Designing a minibinder against a Bacillaceae winged helix-turn-helix regulator

The site on this winged helix-turn-helix transcriptional regulator from Bacillaceae poses a problem of mixed chemistry. Its helices present valines and isoleucines among acidic, basic and amide side chains, so a binder must cover nonpolar surface while accommodating polar groups that would otherwise be in water. All structures and outcomes here are model predictions, not experimental results.

Target sequence: MVEVTALKYLMEQYEEVVMFINRKLTAFLAEQLAGEVTAEQFFVLRSIKKYGPCPISMLEGWNNENRNVILIITERLINKGYVIRTIDPQDSRVTLLETTEQAEDVLKSGEEKMYQFISPYLGDLEQEEVESFTRIYKKIHDSIRKKESHSV

Starting 64-residue minibinder: FFPPFYGAASPRYRRAFRVARRAGISDAAVVRAVRGLSDDEFDRLASSDDDEELLRRLLAAIRR

Folding the sequences together gives this model.
Amino acid sequence: MVEVTALKYLMEQYEEVVMFINRKLTAFLAEQLAGEVTAEQFFVLRSIKKYGPCPISMLEGWNNENRNVILIITERLINKGYVIRTIDPQDSRVTLLETTEQAEDVLKSGEEKMYQFISPYLGDLEQEEVESFTRIYKKIHDSIRKKESHSV
Amino acid sequence: FFPPFYGAASPRYRRAFRVARRAGISDAAVVRAVRGLSDDEFDRLASSDDDEELLRRLLAAIRR
């Protein structure tokens, strides 16, 4: 049972952490991946790796992003050879996106950079605390997903 | 912190579209301008924390 005062404090701390991380991680990846991909290109590339072959509408939803933005970023990734378009064999009106083998090194490098970024902030935590946080985060994630699926 | 990665993919693009919309510039004009930029040119365009400077850079890119 969580009291209202404790919940307000948690939300304020979470908002500060989220805002800090979003700015700093984007800046860090923009620097670390310069010459390969922009930070935005890396995040979309990672989404395509995870969900591909997939239609662009899935990327819009997963990234919580405007279609124009996703189109710009995917066009860049295609031009770099990291992503290809294919036609859905079940529906020729649907274009699917998937990563190429050429993307494997930049995906691996970018994920290593993300880990490098976060590890100093998590390094103050005991192993048990990291495991507890992961378990709690998964509970929250699952609760949100379940409640969103019960709309209407 | 995994939640920050969700929706963080494009803060600079979101800002560019927001600034443009406030100035009455269509999304289509922004898309055409940004497509014409290299990665380095986009990074420089998006580097200013000043929205009026960002708008000036967008307008310059649109005129190209």

At the start, binder Y13 and F17 from helix 1, with V31 and V34 from helix 2, gather around target I72 and its neighbors. Binder R12, R14, R35 and D39 form salt bridges with target E40, E65, E75 and K80, respectively. Each step applies its edits, always to the binder, to the running best, which is initially this design.

In step 1, the binder is changed by R35K + G36D, with no net effect predicted for binding. The lysine in helix 2 still lies against target E75 but lacks the arginine's salt bridge, and position 36 makes no lasting contact before or after. Binder A9 and D39 also lose their contacts with target F43 and T38. The salt bridge to E75 appears dispensable, and the starting design stays.

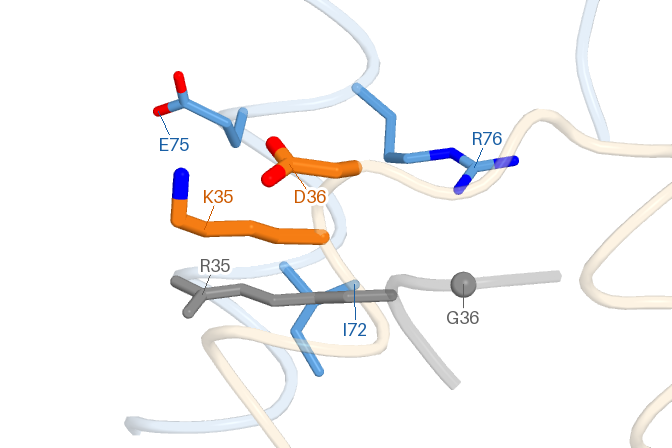
R35K + G36D near target I72, E75 and R76, with old side chains in gray, new ones in orange and target residues in blue. Dashes in these pictures mark polar contacts in a single prediction; only those that persist from model to model count as bonds in the text.

For binding to the target, step 2's G36Y + S38D is predicted to be detrimental. Binder G36 has no stable contact to lose, and S38, in the loop after helix 2, only grazes target R76. The variant cannot be placed reliably, so contacts neither explain the decline nor say which edit causes it. Both are dropped.

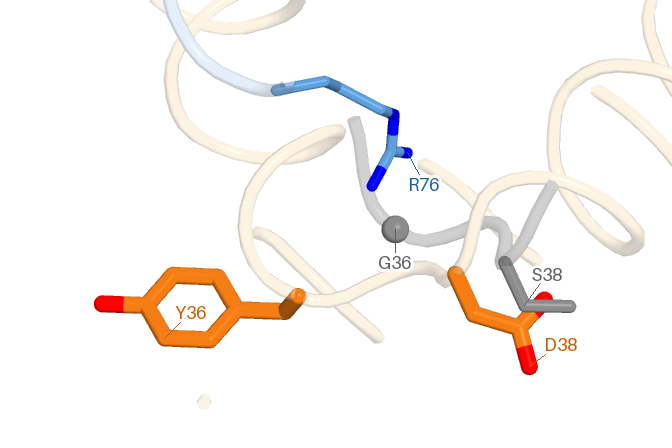
G36Y + S38D beside target R76.

Relative to the running best, P3K in step 3 seems to leave modelled complex formation unaffected. The proline in the binder's N-terminal loop has no regular partner, whereas the lysine hydrogen-bonds to the backbone of target G61 and rests against W62. Holding a flexible side chain on a loop may cost as much as these contacts return. The edit is not kept.

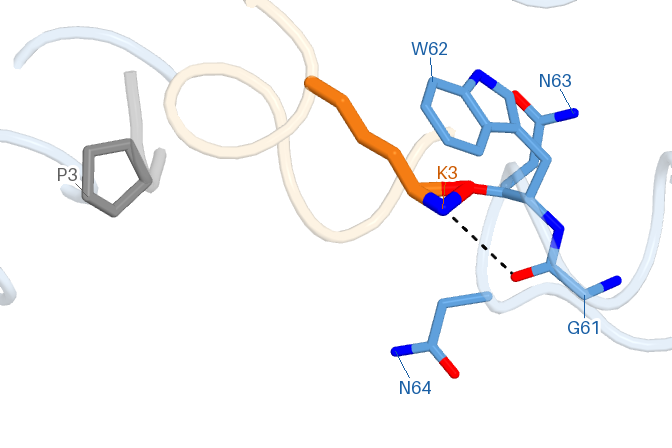
P3K near target G61, W62, N63 and N64, with the old binder laid onto the new pose.

With R35K + L37D in step 4, predicted binding goes down. Before the edits, binder R35 pairs with target E75 and the backbone of L37 hydrogen-bonds to target R76. Afterward there is no trustworthy pose. Since R35K is tolerated in step 1, suspicion falls on L37D, whose charge may unsettle the loop after helix 2. Neither edit is retained.

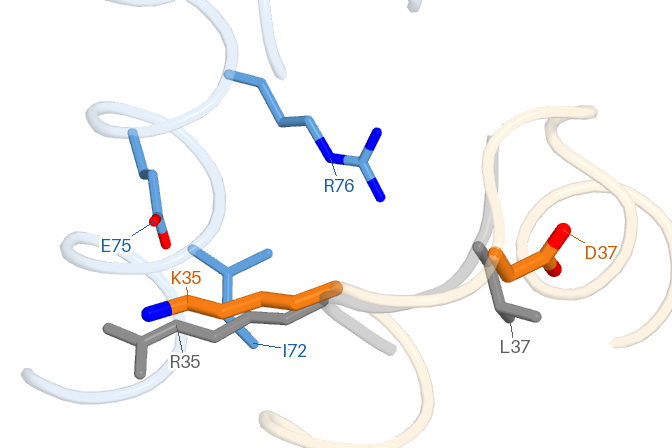
R35K + L37D near target I72, E75 and R76, with the variant laid onto the earlier design's pose.

With S10T + R35L in step 5, the binder likely ranks far above the running best in predicted binding. Binder S10, just before helix 1, offers only a hydrogen bond to target E65. Threonine keeps that bond and, with its extra methyl group, also nestles against target E40, E65 and V69. Leucine at binder position 35 gives up the salt bridge but touches target I72 as well as E75.

Both edits add nonpolar contact, a plausible source of the gain. They arrive together and the pose shifts, however, so neither can take the credit alone. This variant becomes the running best.

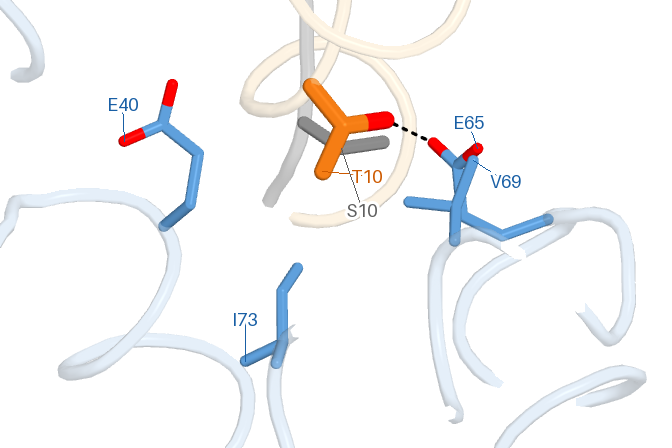
S10T among target E40, E65, V69 and I73.

Step 6 changes the binder by V34Y, and a large impairment of predicted binding follows. The tyrosine in helix 2 still meets target I72, but the backbone hydrogen bond to target R76 disappears, and binder T10 no longer fits closely against target E65. The ring may displace the binder from a position that suits the compact valine. V34 stays.

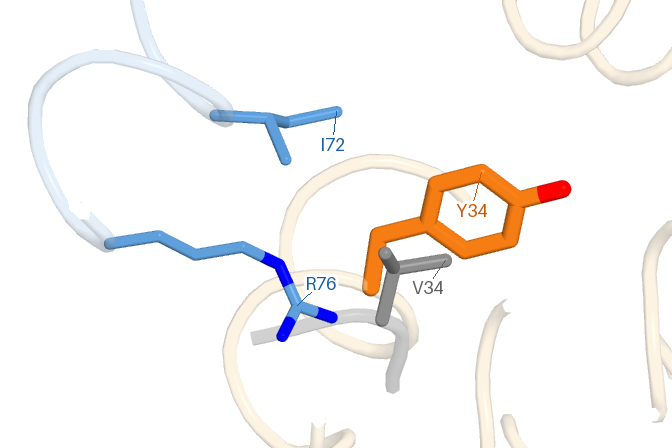
V34Y beside target I72 and R76.

For modelled binding, Y13L + R14H in step 7 is strongly detrimental. In helix 1, the tyrosine spans target E40, V69, I72 and I73, while leucine reaches only V69 and I73. Histidine hydrogen-bonds to target E65 but lacks the arginine's salt bridge there and its bond to the backbone of target N64. Binder F5 gains contact with target F43, and T10 loosens against E65. Thinner coverage of the nonpolar patch is a reasonable explanation, though this step cannot separate the edits. Both are discarded.

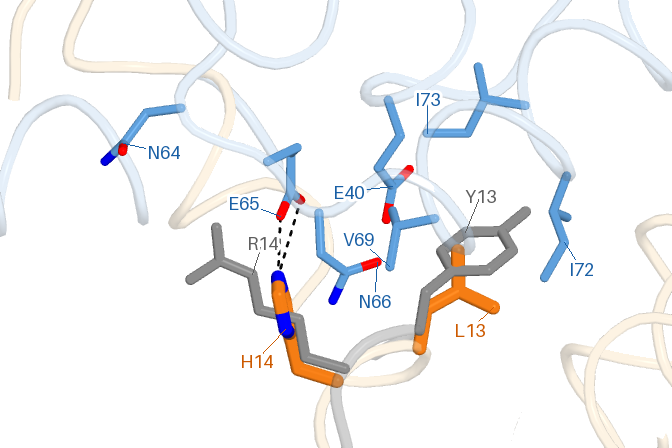
Y13L + R14H with target E40, N64, E65, N66, V69, I72 and I73.

Relative to the running best, L35F in step 8 seems to strongly disfavor complex formation in the model. The leucine sits against target I72 and E75, whereas the phenylalanine variant has no dependable pose. Being nonpolar is evidently not enough here, and a rigid ring may not fit where flexible aliphatic chains do. L35 remains.

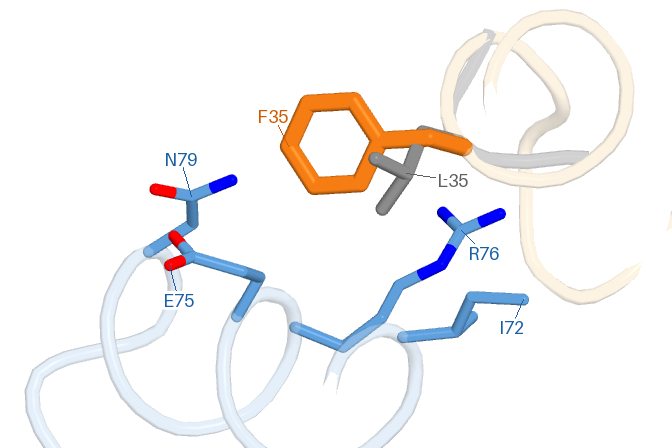
L35F near target I72, E75, R76 and N79.

What happens to predicted binding with F5M + D39M, in step 9, is that it falls sharply. In the N-terminal loop, binder position 5 trades target I21 for N22. In helix 3, binder D39 touches target T38, hydrogen-bonds to Q41 and forms salt bridges with R76 and K80, while methionine merely leans on R76. Binder F1, A9 and R14 gain contacts with target Y14, E40 and E65, respectively, and T10 loosens against E65. Losing the carboxylate's network is the likelier cause, although F5M may contribute. The pair is set aside.

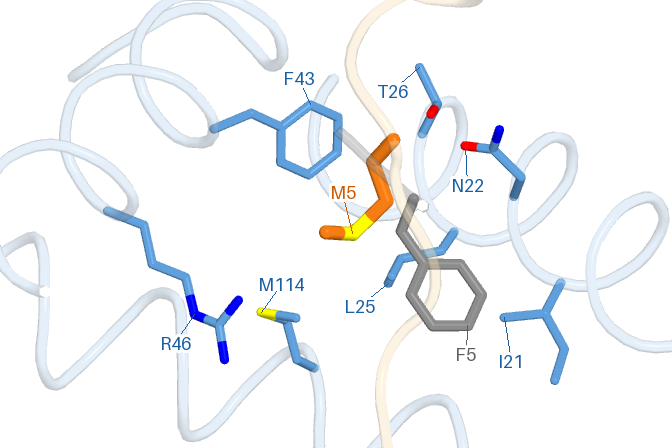
F5M with target I21, N22, L25, T26, F43, R46 and M114.

With V34T in step 10, the binder likely ranks far below the running best in predicted binding. Threonine keeps both the contact with target I72 and the backbone bond to R76, and the only loss is binder T10's close fit against target E65. These contacts do little to explain so large a fall. Threonine has nearly the shape of valine, so the cost may lie in placing a hydroxyl in nonpolar surroundings. With step 6, this suggests that both size and polarity matter, and V34 is retained.

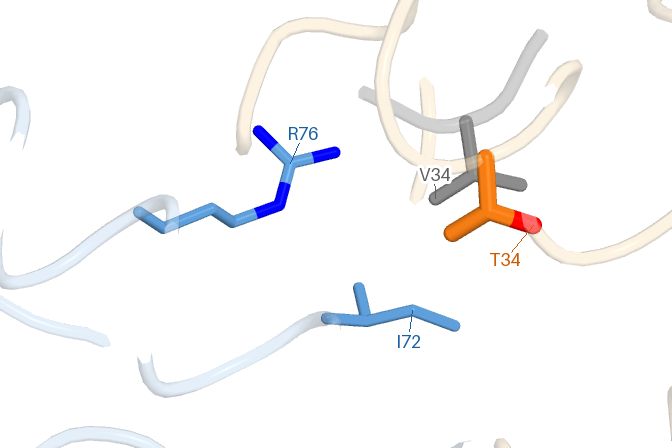
V34T beside target I72 and R76.

In step 11, the binder is changed by D39A, and what follows is a severe impairment of computed binding. Alanine only brushes target T38, Q41 and R76, with none of the aspartate's polar bonds. Elsewhere, binder R12 loses its salt bridge to target E40, Y13 loses target I73, and T10 loosens against target E65. New contacts from binder F2 to target L25, M114 and Y115 do not compensate. This single edit supports the inference that D39 anchors the wider interface, and the aspartate stays.

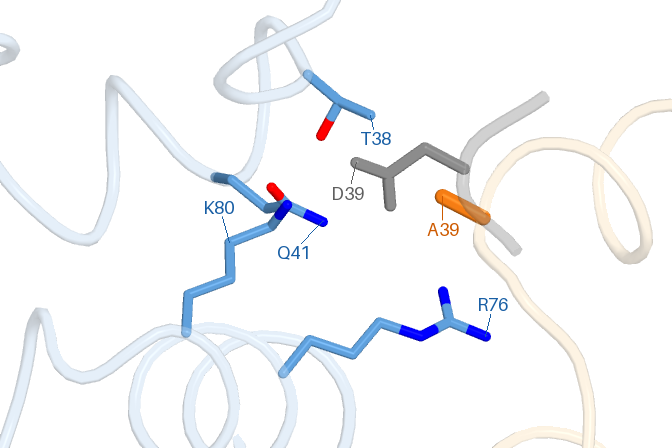
D39A with target T38, Q41, R76 and K80.

For binding to the target, F2P + Y6D in step 12 is predicted to be highly detrimental. Binder F2 only skims target Y14 and Y137, and its replacement proline settles against target W62. Binder position 6 moves from W62 to target N63, while F5 picks up target F43. Removing two aromatic rings may leave the N-terminal loop less able to bury surface, but the blame cannot be divided. Neither edit goes forward.

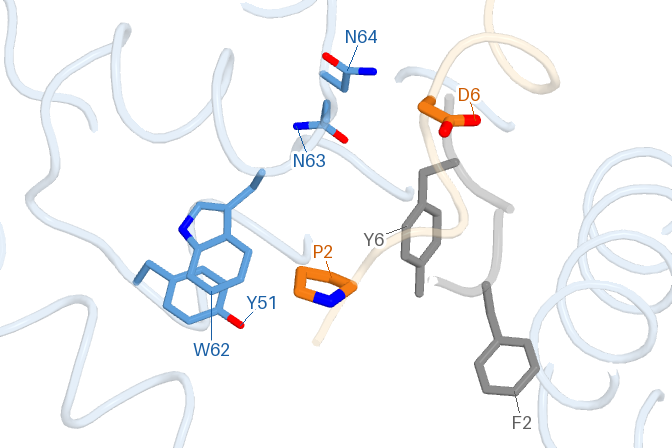
F2P + Y6D near target Y51, W62, N63 and N64, with the old binder laid onto the new pose.

Relative to the running best, step 13's A8S + L37D seems to heavily disfavor modelled complex formation. Binder A8, in the N-terminal loop, has no consistent partner, while L37 supplies a backbone bond to target R76. The variant's placement is too uncertain to interpret. L37D is common to this decline and that of step 4, which strengthens the case against it, although it is never tested alone. The running best is unchanged.

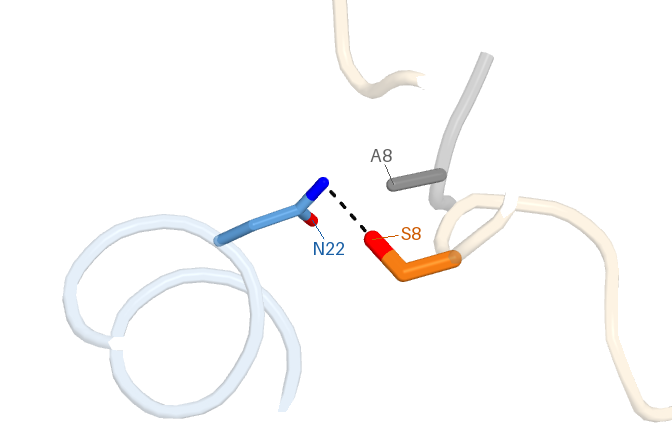
A8S near target N22.

With T10F in step 14, predicted binding goes up. The threonine touches target E40, E65 and V69 and hydrogen-bonds to E65. Phenylalanine gives up E65, keeps E40 and V69, and extends to target V44, N66, I70 and I73. The ring appears to fill a largely nonpolar pocket that the smaller residues cannot, repaying the lost hydrogen bond. The edit is carried forward with L35 as the new running best.

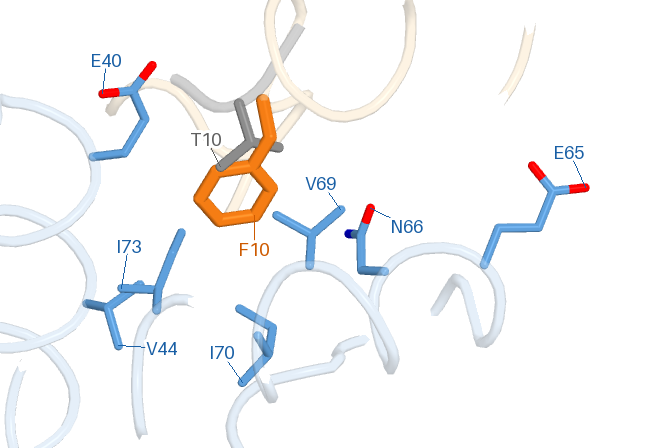
T10F among target E40, V44, E65, N66, V69, I70 and I73.

With R14D in step 15, the binder likely ranks alongside the running best in predicted binding. The arginine forms a salt bridge with target E65 and a hydrogen bond with N66, whereas aspartate has only glancing contact with target N66 and V69. Tolerance of a charge reversal suggests that these bonds contribute little overall, perhaps because water competes for them. It also points toward Y13L as the culprit in step 7, although the background now differs. R14 stays.

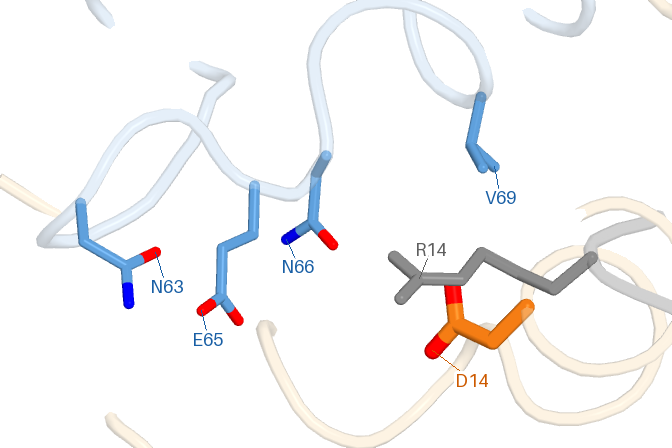
R14D near target N63, E65, N66 and V69.

Step 16 changes the binder by A9P, with no net effect expected on binding. The loop alanine just reaches target N66, and proline makes no persistent contact. Despite adjoining binder F10, this position seems to carry little of the interface. The edit is not adopted.

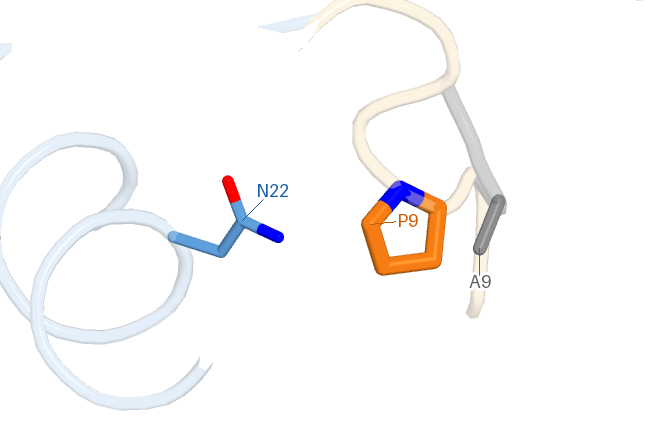
A9P near target N22.

For computed binding, F2Y + V31R in step 17 is neutral. Binder position 2 loses its contact with target I144. In helix 2, arginine preserves the valine's contacts with target N68 and I72, adds L71 and hydrogen-bonds to N68, which binder D27 now touches too. The arginine's aliphatic stem may stand in for valine, though gains here could mask a loss at position 2. The running best holds.

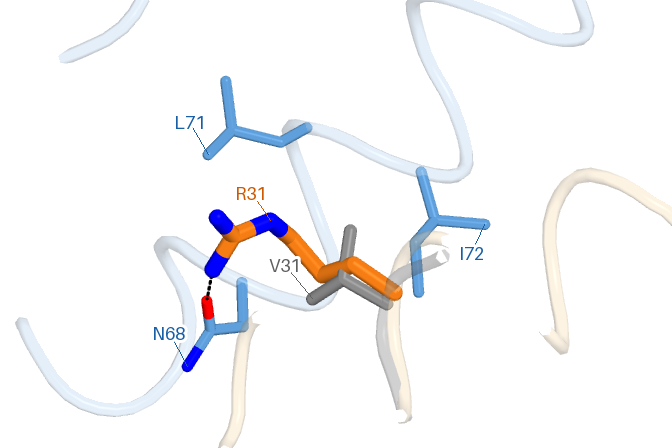
V31R with target N68, L71 and I72.

Relative to the running best, V31T + D40A in step 18 seems to leave predicted complex formation unaffected. Threonine keeps target I72 but lets go of N68, and binder position 40, in helix 3, has no lasting contact in either form. The valine-to-threonine swap that is costly at position 34 is tolerated here, suggesting that position 31 is more exposed. Neither edit is kept.

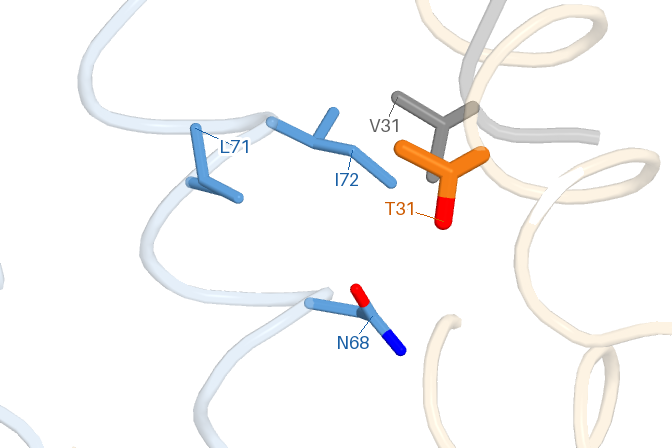
V31T with target N68, L71 and I72.

With P4D + A9P in step 19, predicted binding stays put. Binder position 4 goes from no stable contact to a faint one with target Y51, and proline at position 9 lightly touches target N22 and N66. The pose shifts, but these marginal loop contacts appear to add nothing, and the edits are not taken up.

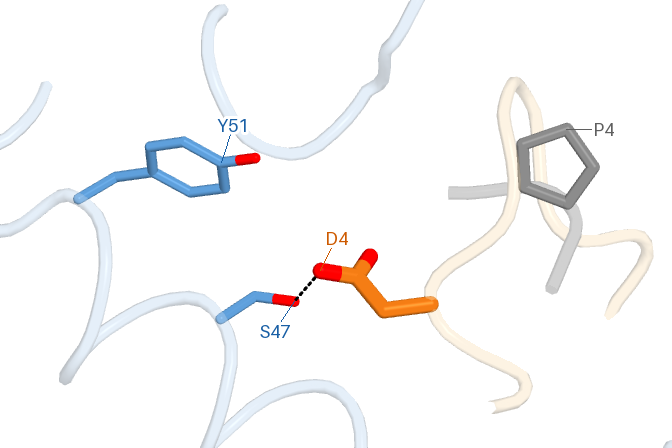
P4D near target S47 and Y51, with the old binder laid onto the new pose.

The overall best is the design from step 14, which differs from the start by S10F + R35L. Its predicted binding is far better than the starting design's, and its interface is modelled with confidence.

Final sequence: FFPPFYGAAFPRYRRAFRVARRAGISDAAVVRAVLGLSDDEFDRLASSDDDEELLRRLLAAIRR

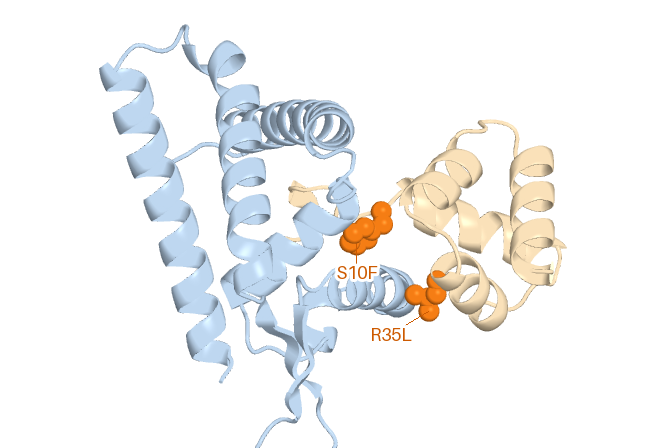
The whole final complex, with the target in pale blue, the binder in pale orange and the side chains that differ from the start as orange spheres.

The predictions favor a binder that covers the target's nonpolar patch with closely fitted side chains and secures one edge with an acid. Binder position 10 does best with phenylalanine, reaching target V44, V69, I70 and I73. Y13 and the untested F17 continue the aromatic cover over target V69 and I72. Against I72, position 34 favors small, nonpolar valine, and position 35 suits leucine, though its benefit is seen only together with S10T. Position 39 favors aspartate, facing target Q41, R76 and K80. Binder positions 3, 4, 9, 14, 31 and 40 tolerate the changes tried, without predicted gain.

The predictions argue against rings at binder positions 34 and 35, a hydroxyl at 34 and loss of the carboxylate at 39. On the weaker evidence of paired edits, they also discourage aspartate at 37, shrinking Y13, combining G36Y with S38D, and removing the rings of F2 and Y6 together.